Swapping side chains in a minibinder for a short-chain dehydrogenase/reductase

The starting design is an 89-residue minibinder that lays a strand and a helix against its target, a short-chain dehydrogenase/reductase from Alphaproteobacteria. All structures and outcomes here are computed predictions about the interface, not measurements.

The target: MSKQKIFLITGVSSGLGKAFAAGALAAGHHVIGTVRNGEAAADFSAQAPSRAHAIVIDVTDFGAIPDAVAKAERDVGPIDVLINNAGYGHEGIMEESPLDDIRRQFDVNVFGAVAMMKAVLPGMRQRRSGHIVNVTSMGGFITMPGITYYCGSKFASKAFPRRWARR

The starting binder: MSKEKELVGLYIELLDFDDESRVRMYVDVKERKIYVSRPADPDDEDDDEDEPLIKLFVKPFVKAVREQFSDDHTFELVFSSEELRRLLE

Backbone model:
Amino acid sequence: MSKQKIFLITGVSSGLGKAFAAGALAAGHHVIGTVRNGEAAADFSAQAPSRAHAIVIDVTDFGAIPDAVAKAERDVGPIDVLINNAGYGHEGIMEESPLDDIRRQFDVNVFGAVAMMKAVLPGMRQRRSGHIVNVTSMGGFITMPGITYYCGSKFASKAFPRRWARR
Amino acid sequence: MSKEKELVGLYIELLDFDDESRVRMYVDVKERKIYVSRPADPDDEDDDEDEPLIKLFVKPFVKAVREQFSDDHTFELVFSSEELRRLLE
Repeated sequence: MSKQKIFLITGVSSGLGKAFAAGALAAGHHVIGTVRNGEAAADFSAQAPSRAHAIVIDVTDFGAIPDAVAKAERDVGPIDVLINNAGYGHEGIMEESPLDDIRRQFDVNVFGAVAMMKAVLPGMRQRRSGHIVNVTSMGGFITMPGITYYCGSKFASKAFPRRWARR
Repeated sequence: MSKEKELVGLYIELLDFDDESRVRMYVDVKERKIYVSRPADPDDEDDDEDEPLIKLFVKPFVKAVREQFSDDHTFELVFSSEELRRLLE
């Protein structure tokens, strides 16, 4: 019999993040979800008024993340599962100059996820309990080397399923 | 501007609190396959403690992928072992 868990999911207003949040809520869990505005926050909270909790935050606002997570843990409880879903495929990232686009991709895909992990990992390690799910989008079977290194050593080229899929 | 960007691949990794990988998943949108693997030794006793969590993450993830990229069940699951297949069927 599964114990009720507390999820923190980035980017719950659309796409896979919305689906992950809906699944966890349907299973009876609490979900703390990040959204970009108050309308999205209201929509998310309405899915399960006692178990869906919204944070209005941009994951690239690295300075705000620790306080937002600490508040959520005070209000809801210690986070059992972090799902880093907001990232490269996040809506709203548009083509800009090459340098600005590259910096923005790093801010969202790498540093946003790192900031979230740094906020939850100390508590998880103290409790010796917790899981992190990292969602990474890849163009074709080619990845940018810098992104791979910043998303964690365990995502290295050995994890790419191209080698695995050809079997 | 409702046109969805084409996503060729999606990689997902479930880590424990000690940064050890417990499950890896790769979505190949063009081939419509979802690869699911566990890096740990299948005979490891710690793997049994992960099974409820793997079911918790993998099944909703597969459902979410099918909903986002297809409204039918065209995505084929490919497992790294028969044990993992039985766990997730």

The binder's first strand pairs with a target strand, its Tyr11, Glu13 and Leu15 making backbone hydrogen bonds to target Thr136, Asn134 and Ile132. Just beyond, binder Phe17 rests near target Met124. The binder's second helix sets Leu53, Leu56, Phe57 and Phe61 against a largely hydrophobic surface that includes target Phe7, Phe20, His131 and Val133. Each mutant is built on, and compared with, the best design so far: the incumbent.

1. Good or bad for binding: Phe17 to Val with Asp50 to Leu? Binder Phe17 lies against target Met124, Arg125, Arg128 and Ser129, while Asp50, in the second helix, grazes target His131. Good, by prediction, and both swaps are kept. Val17 holds on to target Met124 and Ser129 but loses a backbone bond to Gly130, and Leu50 finds no lasting partner. The binder shifts, and the contacts don't explain the gain.

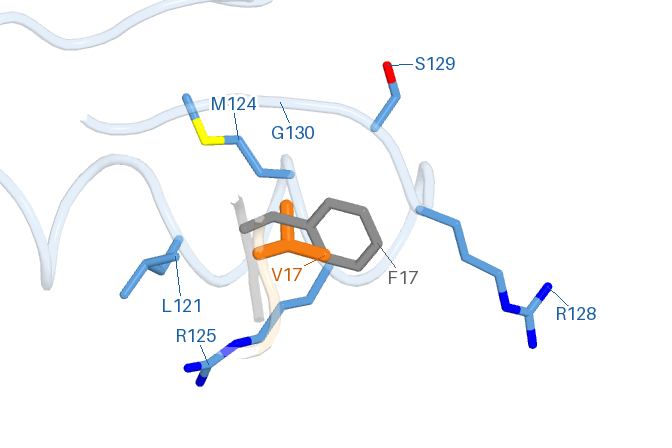
Phe17 to Val near target Met124, Arg125 and Ser129, with the old side chain gray, the new one orange and target residues blue. These views use one predicted model apiece and draw its polar contacts as dashes; some don't hold up in repeat predictions, and the text doesn't count them.

2. Are Glu4 to His, Ser37 to Glu and Phe57 to Ile harmful or helpful to the complex? Of these binder residues, only Phe57 engages the target, at Phe20 and Val133. Helpful, in the model, and this mutant becomes the incumbent. The binder adopts a different pose, with Ile57 keeping those partners and adding target Ile83, while His4 and Glu37 stay clear. The smaller, branched side chain may seat the helix better, though that swap is never tested alone.

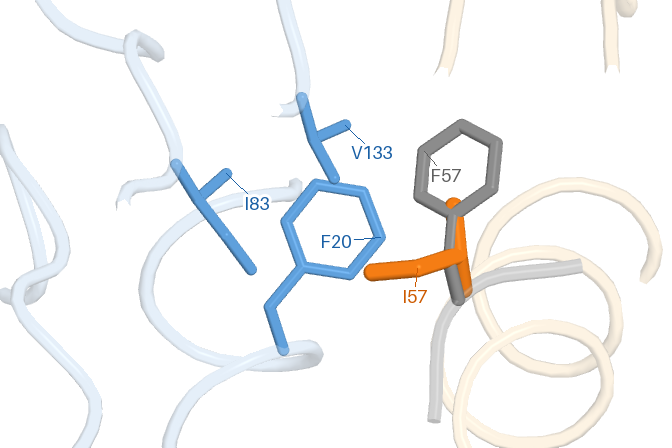
Phe57 to Ile among target Phe20, Ile83 and Val133, with the old binder overlaid on the new pose.

3. Say we engineer Tyr11 to Lys, Asp16 to Asn and Asp19 to Thr into the binder: gain, loss, or no real change? Tyr11 bonds to target Thr136, Asp16 brushes target Gly130 and His131, and Asp19 skims target Ala156 and Arg162. No real change is predicted, so the incumbent stays. Asn16 leans on target His131, and Lys11 preserves the strand pairing, presumably because that bond uses only backbone atoms.

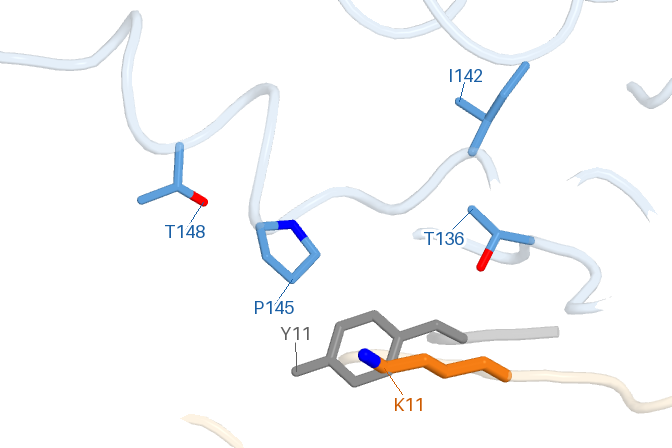
Tyr11 to Lys with target Thr136, Ile142, Pro145 and Thr148.

4. Would a mutant with Leu7 to Ser and Asp16 to Leu bind better or worse than the incumbent? The binder's loop residue Leu7 is off the target in this pose, and Asp16 just reaches target Gly130 and His131. Far worse; predicted binding drops sharply. The binder's new Leu16 meets target His131, and Ser7 remains unengaged. Nothing in these contacts accounts for so large a loss.

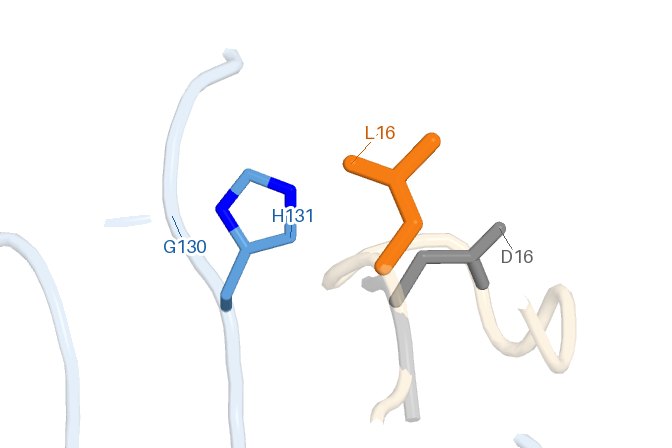
Asp16 to Leu beside target Gly130 and His131.

5. Are Tyr26 to Phe and Glu45 to Leu good or bad for binding? They sit in the binder's second strand and first helix, neither in regular contact with the target. Bad, the prediction says. The replacements don't engage the target either, so any cause is probably indirect, perhaps through polar groups that help shape the binder itself.

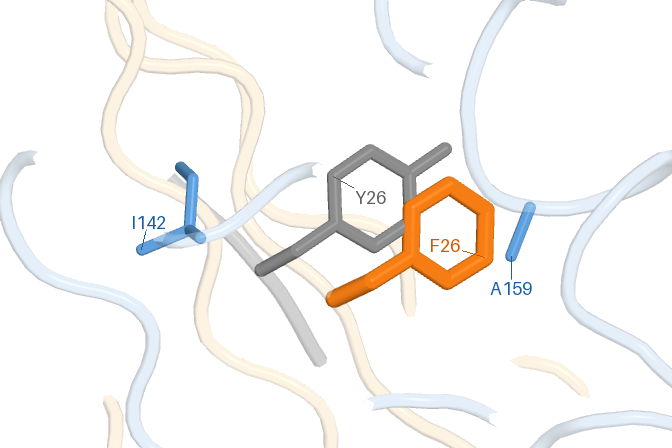
Tyr26 to Phe with target Ile142 and Ala159.

6. Do Lys5 to Asn, Asp18 to Lys and Ser21 to Asp harm or help the complex? All lie in binder loops, and only Lys5 reaches the target, faintly, at Ile93. They harm the modelled complex. Lys18 now lies against target Arg128, Asn5 grazes target Met138, and binder Leu10 and Leu14 lose target Val135 and His131. Neighboring positive charges or looser strand packing could matter, but this mutant cannot establish either.

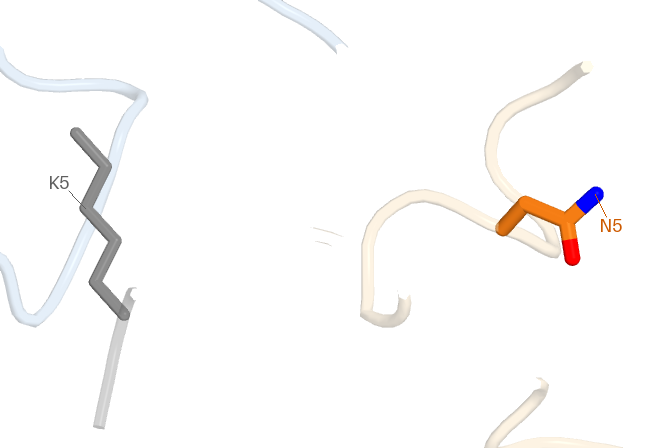
Binder Lys5 to Asn, with the old binder overlaid on the new pose and no target residue near enough to draw.

7. Suppose the binder gets Val17 to Trp, Glu49 to Asp and Leu53 to Asp: gain, loss, or no real change? Val17 touches target Met124 and Gly130, Glu49 forms a salt bridge with target Lys5, and Leu53 nestles against target Phe7, Val81 and His131. A large predicted loss. Trp17 spreads over more of the target, and Asp53 takes over the salt bridge but abandons leucine's partners. Putting a charge at a hydrophobic site is a likely cost, since carboxylates give up water reluctantly.

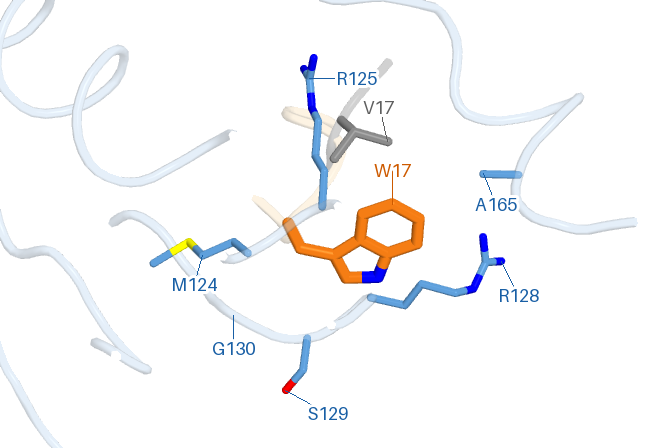
Val17 to Trp near target Met124, Arg125 and Arg128, with the old binder overlaid on the new pose.

8. If I order Tyr11 to Lys, Leu15 to Ile and Asp19 to Thr, should I expect better or worse binding? Binder Tyr11 and Leu15 pair with target Thr136 and Ile132, while Asp19 skims target Ala156 and Arg162. Neither; predicted binding is about the same, and the swaps are set aside. Thr19 leaves the target, but both strand positions keep their backbone bonds, which may explain the tolerance.

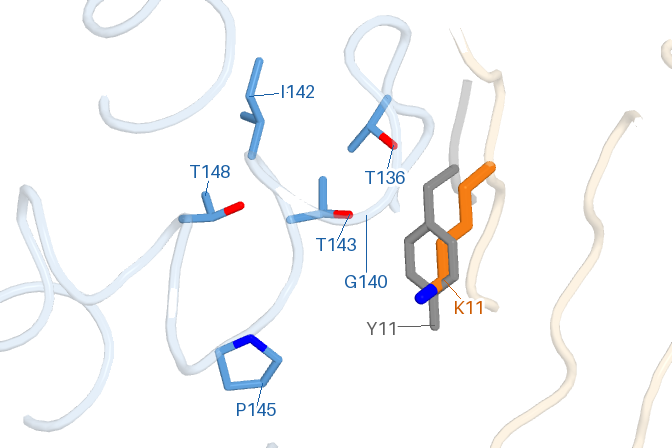
Tyr11 to Lys with target Thr136, Gly140 and Ile142.

9. Good or bad for binding: Asp18 to Lys, Asp19 to Thr and Phe61 to Tyr? Binder Asp18 is free of the target, Asp19 has its faint contacts, and Phe61 grazes target Leu16. Neither good nor bad, as computed. Tyr61 sits much as phenylalanine does. As in mutant 6, Lys18 meets target Arg128 and binder Leu10 and Leu14 lose their contacts, so those changes alone seem insufficient to explain that earlier loss.

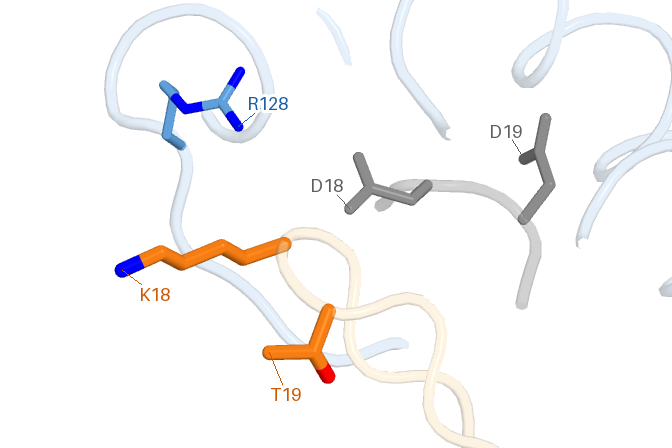
Asp19 to Thr and Asp18 to Lys near target Arg128, with the old binder overlaid on the new pose.

10. Are Leu15 to Phe, Asp19 to Gly and Ser21 to Thr harmful or helpful? Binder Leu15 bonds to the backbone of target Ile132, Asp19 skirts the interface, and Ser21 lies outside it. Neither; the prediction is roughly neutral. Phe15 keeps the bond and adds packing against target Met117, Ile132 and Asn134, while the new loop residues stay clear. Extra contact does not automatically improve a design.

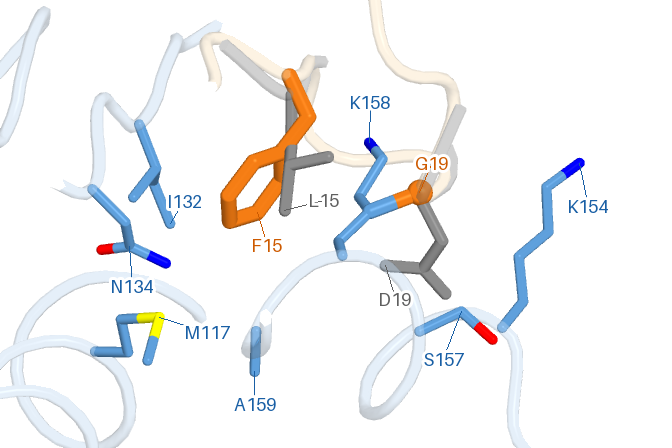
Leu15 to Phe and Asp19 to Gly with target Met117, Ile132 and Asn134.

11. Say we put Val8 to Gln and Val27 to Asn into the binder: gain, loss, or no real change? Neither valine, one in a loop and one in the second strand, has a settled target partner. No real change in computed binding. Gln8 only brushes target Met138, Gly139 and Gly140, and Asn27 stays away, suggesting that both positions are peripheral.

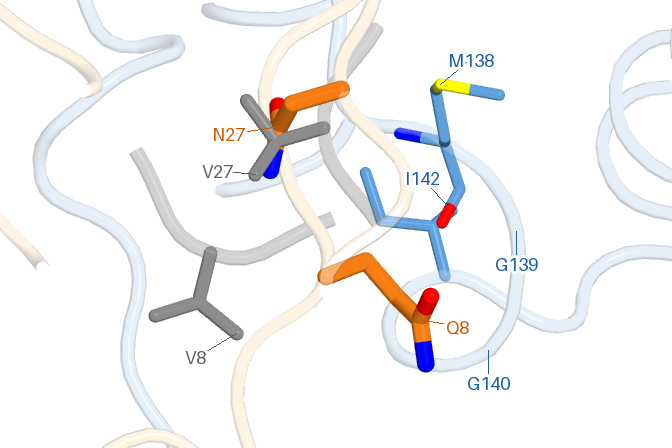
Val8 to Gln and Val27 to Asn with target Met138, Gly139 and Gly140.

12. Is a mutant with Lys3 to Arg, Asp47 to Tyr and Pro60 to Ile expected to bind the target better or worse than the incumbent? In the binder's loops, Lys3 is unengaged and Asp47 grazes target His131; in its second helix, Pro60 rests on target Ala19 and Phe20. Worse; predicted binding drops. Arg3 and Tyr47 find no partner, Ile60 meets target Phe20 and Gly23, and binder Glu49 loses its salt bridge. The bulkier isoleucine may displace the helix, though the other swaps could contribute.

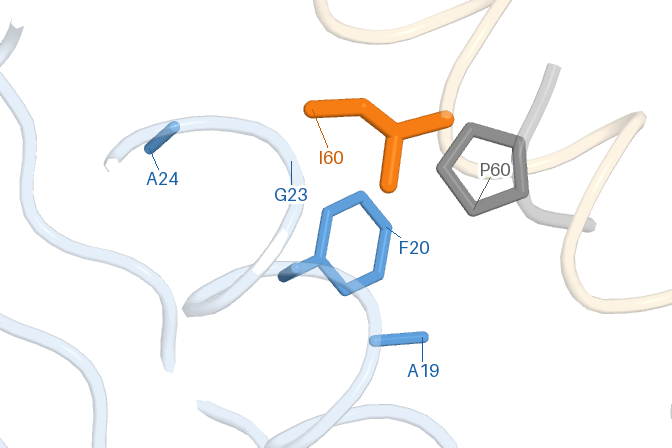
Pro60 to Ile against target Ala19, Phe20, Gly23 and Ala24.

13. Is Asp19 to Glu with Leu53 to Phe good or bad for binding? Binder Asp19 skims the target, while Leu53 fits against target Phe7, Val81 and His131. Bad, by a wide predicted margin. Phe53 retains only target His131, Glu19 makes no lasting contact, and the salt bridge to target Lys5 disappears. Other swaps at 19 appear in neutral mutants, so suspicion falls on 53, where shape seems to matter as well as hydrophobicity.

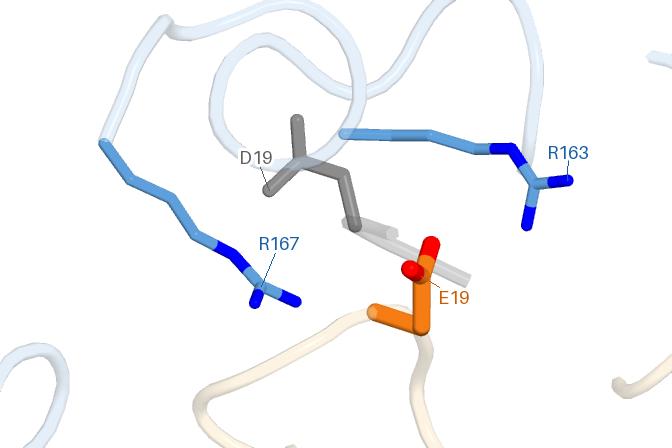
Asp19 to Glu with target Arg163 and Arg167, the old binder overlaid on the new pose.

14. Are Lys5 to Ile and Phe61 to Met harmful or helpful to the complex? These binder residues lightly touch target Ile93 and Leu16, respectively. Neither; the modelled effect is roughly neutral. Ile5 is off the target, and Met61 still grazes target Leu16. With tyrosine also tolerated, position 61 appears to accept several large side chains.

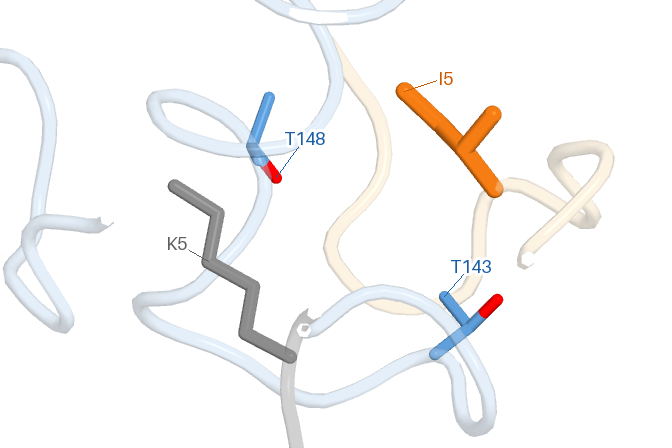
Binder Lys5 to Ile with target Thr143 and Thr148, the old binder overlaid on the new pose.

15. Say we engineer in Glu20 to Lys, Leu53 to Pro and Ile57 to Pro: gain, loss, or no real change? Binder Glu20 sits in a loop away from the target, Leu53 covers target Phe7, Val81 and His131, and Ile57 covers target Phe20, Ile83 and Val133. A large loss is predicted. The binder cannot be placed reliably, so there are no new contacts to read. Proline lacks the backbone hydrogen that a helix uses for bonding, and adding it on successive turns probably distorts this one.

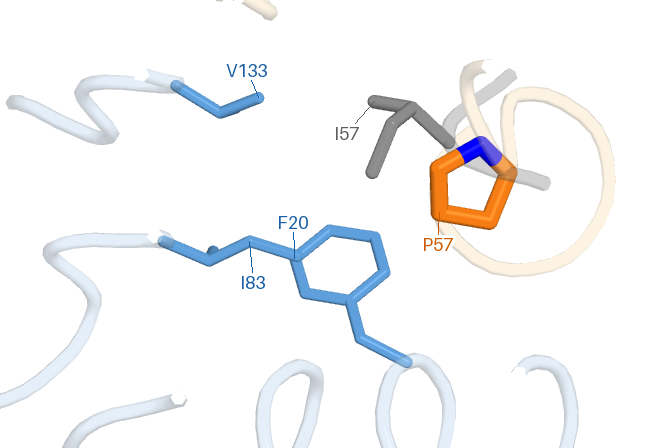
Ile57 to Pro with target Phe20, Ile83 and Val133, the mutant overlaid on the earlier design's pose.

16. If I order Leu15 to Ile with Ala64 to Tyr, should it bind better or worse than the incumbent? Binder Leu15 pairs with target Ile132, and Ala64, in the second helix, just reaches target Leu16. Better; predicted binding improves, and both swaps carry forward. Ile15 adds packing against target Ile132, and Tyr64 lies over target Gly15 and Leu16. Since Ile15 also appears in neutral mutant 8, tyrosine is the likelier contributor, perhaps because glycine leaves room for a flat ring, but neither swap is isolated.

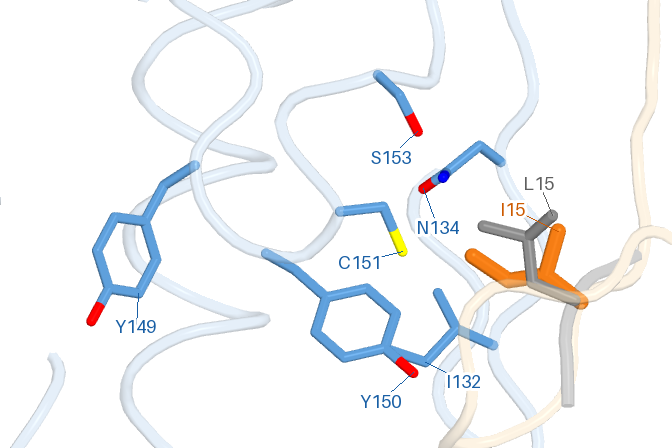
Leu15 to Ile with target Ile132, Asn134 and Ser153.

17. Good or bad for binding: Tyr11 to Arg, Glu13 to Thr and Glu49 to Asp? Binder Tyr11 bonds to target Thr136 and now also leans on Met138, Glu13 pairs with target Asn134, and Glu49 bridges to target Lys5. Bad, in the prediction. The backbone bonds and salt bridge survive, but Arg11 loses target Met138. That may be the cost: the neutral Lys11 mutants come from an incumbent without this contact to lose. The other swaps remain possible causes.

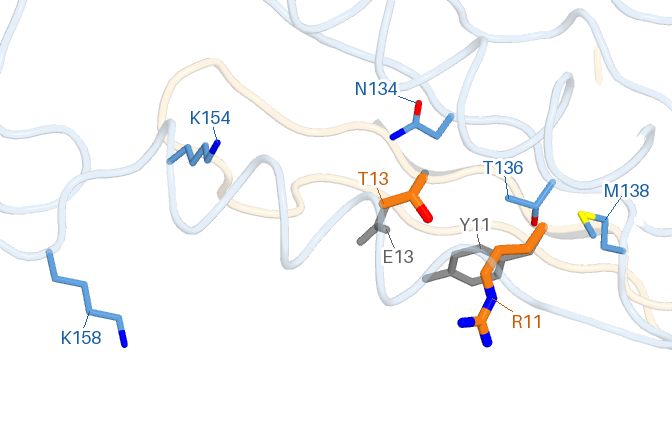
Tyr11 to Arg and Glu13 to Thr with target Asn134, Thr136 and Met138.

The best design overall is mutant 16, which has a confidently modelled interface and is predicted to bind far better than the start. It carries Glu4 to His, Leu15 to Ile, Phe17 to Val, Ser37 to Glu, Asp50 to Leu, Phe57 to Ile and Ala64 to Tyr.

Its sequence: MSKHKELVGLYIELIDVDDESRVRMYVDVKERKIYVERPADPDDEDDDELEPLIKLIVKPFVKYVREQFSDDHTFELVFSSEELRRLLE

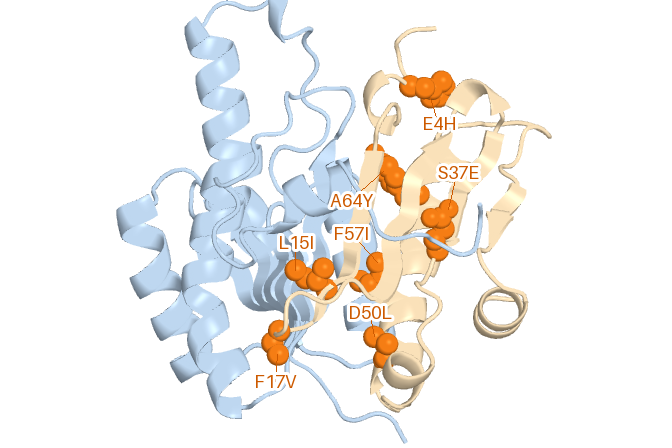
The final complex, with the target pale blue, the binder pale orange and side chains that differ from the start as orange spheres.

The predictions favor a binder that pairs a strand with target Ile132, Asn134 and Thr136. Those backbone bonds survive every swap tried at binder positions 11, 13 and 15, and in the best design Tyr11 and Ile15 add packing against target Met138 and Ile132. Valine suffices at binder position 17, beside target Met124. Binder Ser21, Arg24, Glu37 and Pro39 also gather around target Trp164, though no mutant isolates that patch's value.

Along the second helix, the predictions favor a closely fitted hydrophobic face: Leu53 against target Phe7, Val81 and His131, Ile57 against target Phe20 and Val133, compact Pro60 against target Ala19 and Phe20, and Tyr64 over target Gly15 and Leu16. An acidic residue at binder position 49 complements target Lys5. Because the swaps come in groups, each preference is an inference. The clearest warning concerns binder Leu53, since every mutant that replaces it fares far worse. The predictions argue against a charge or an aromatic ring there, and against prolines at 53 and 57.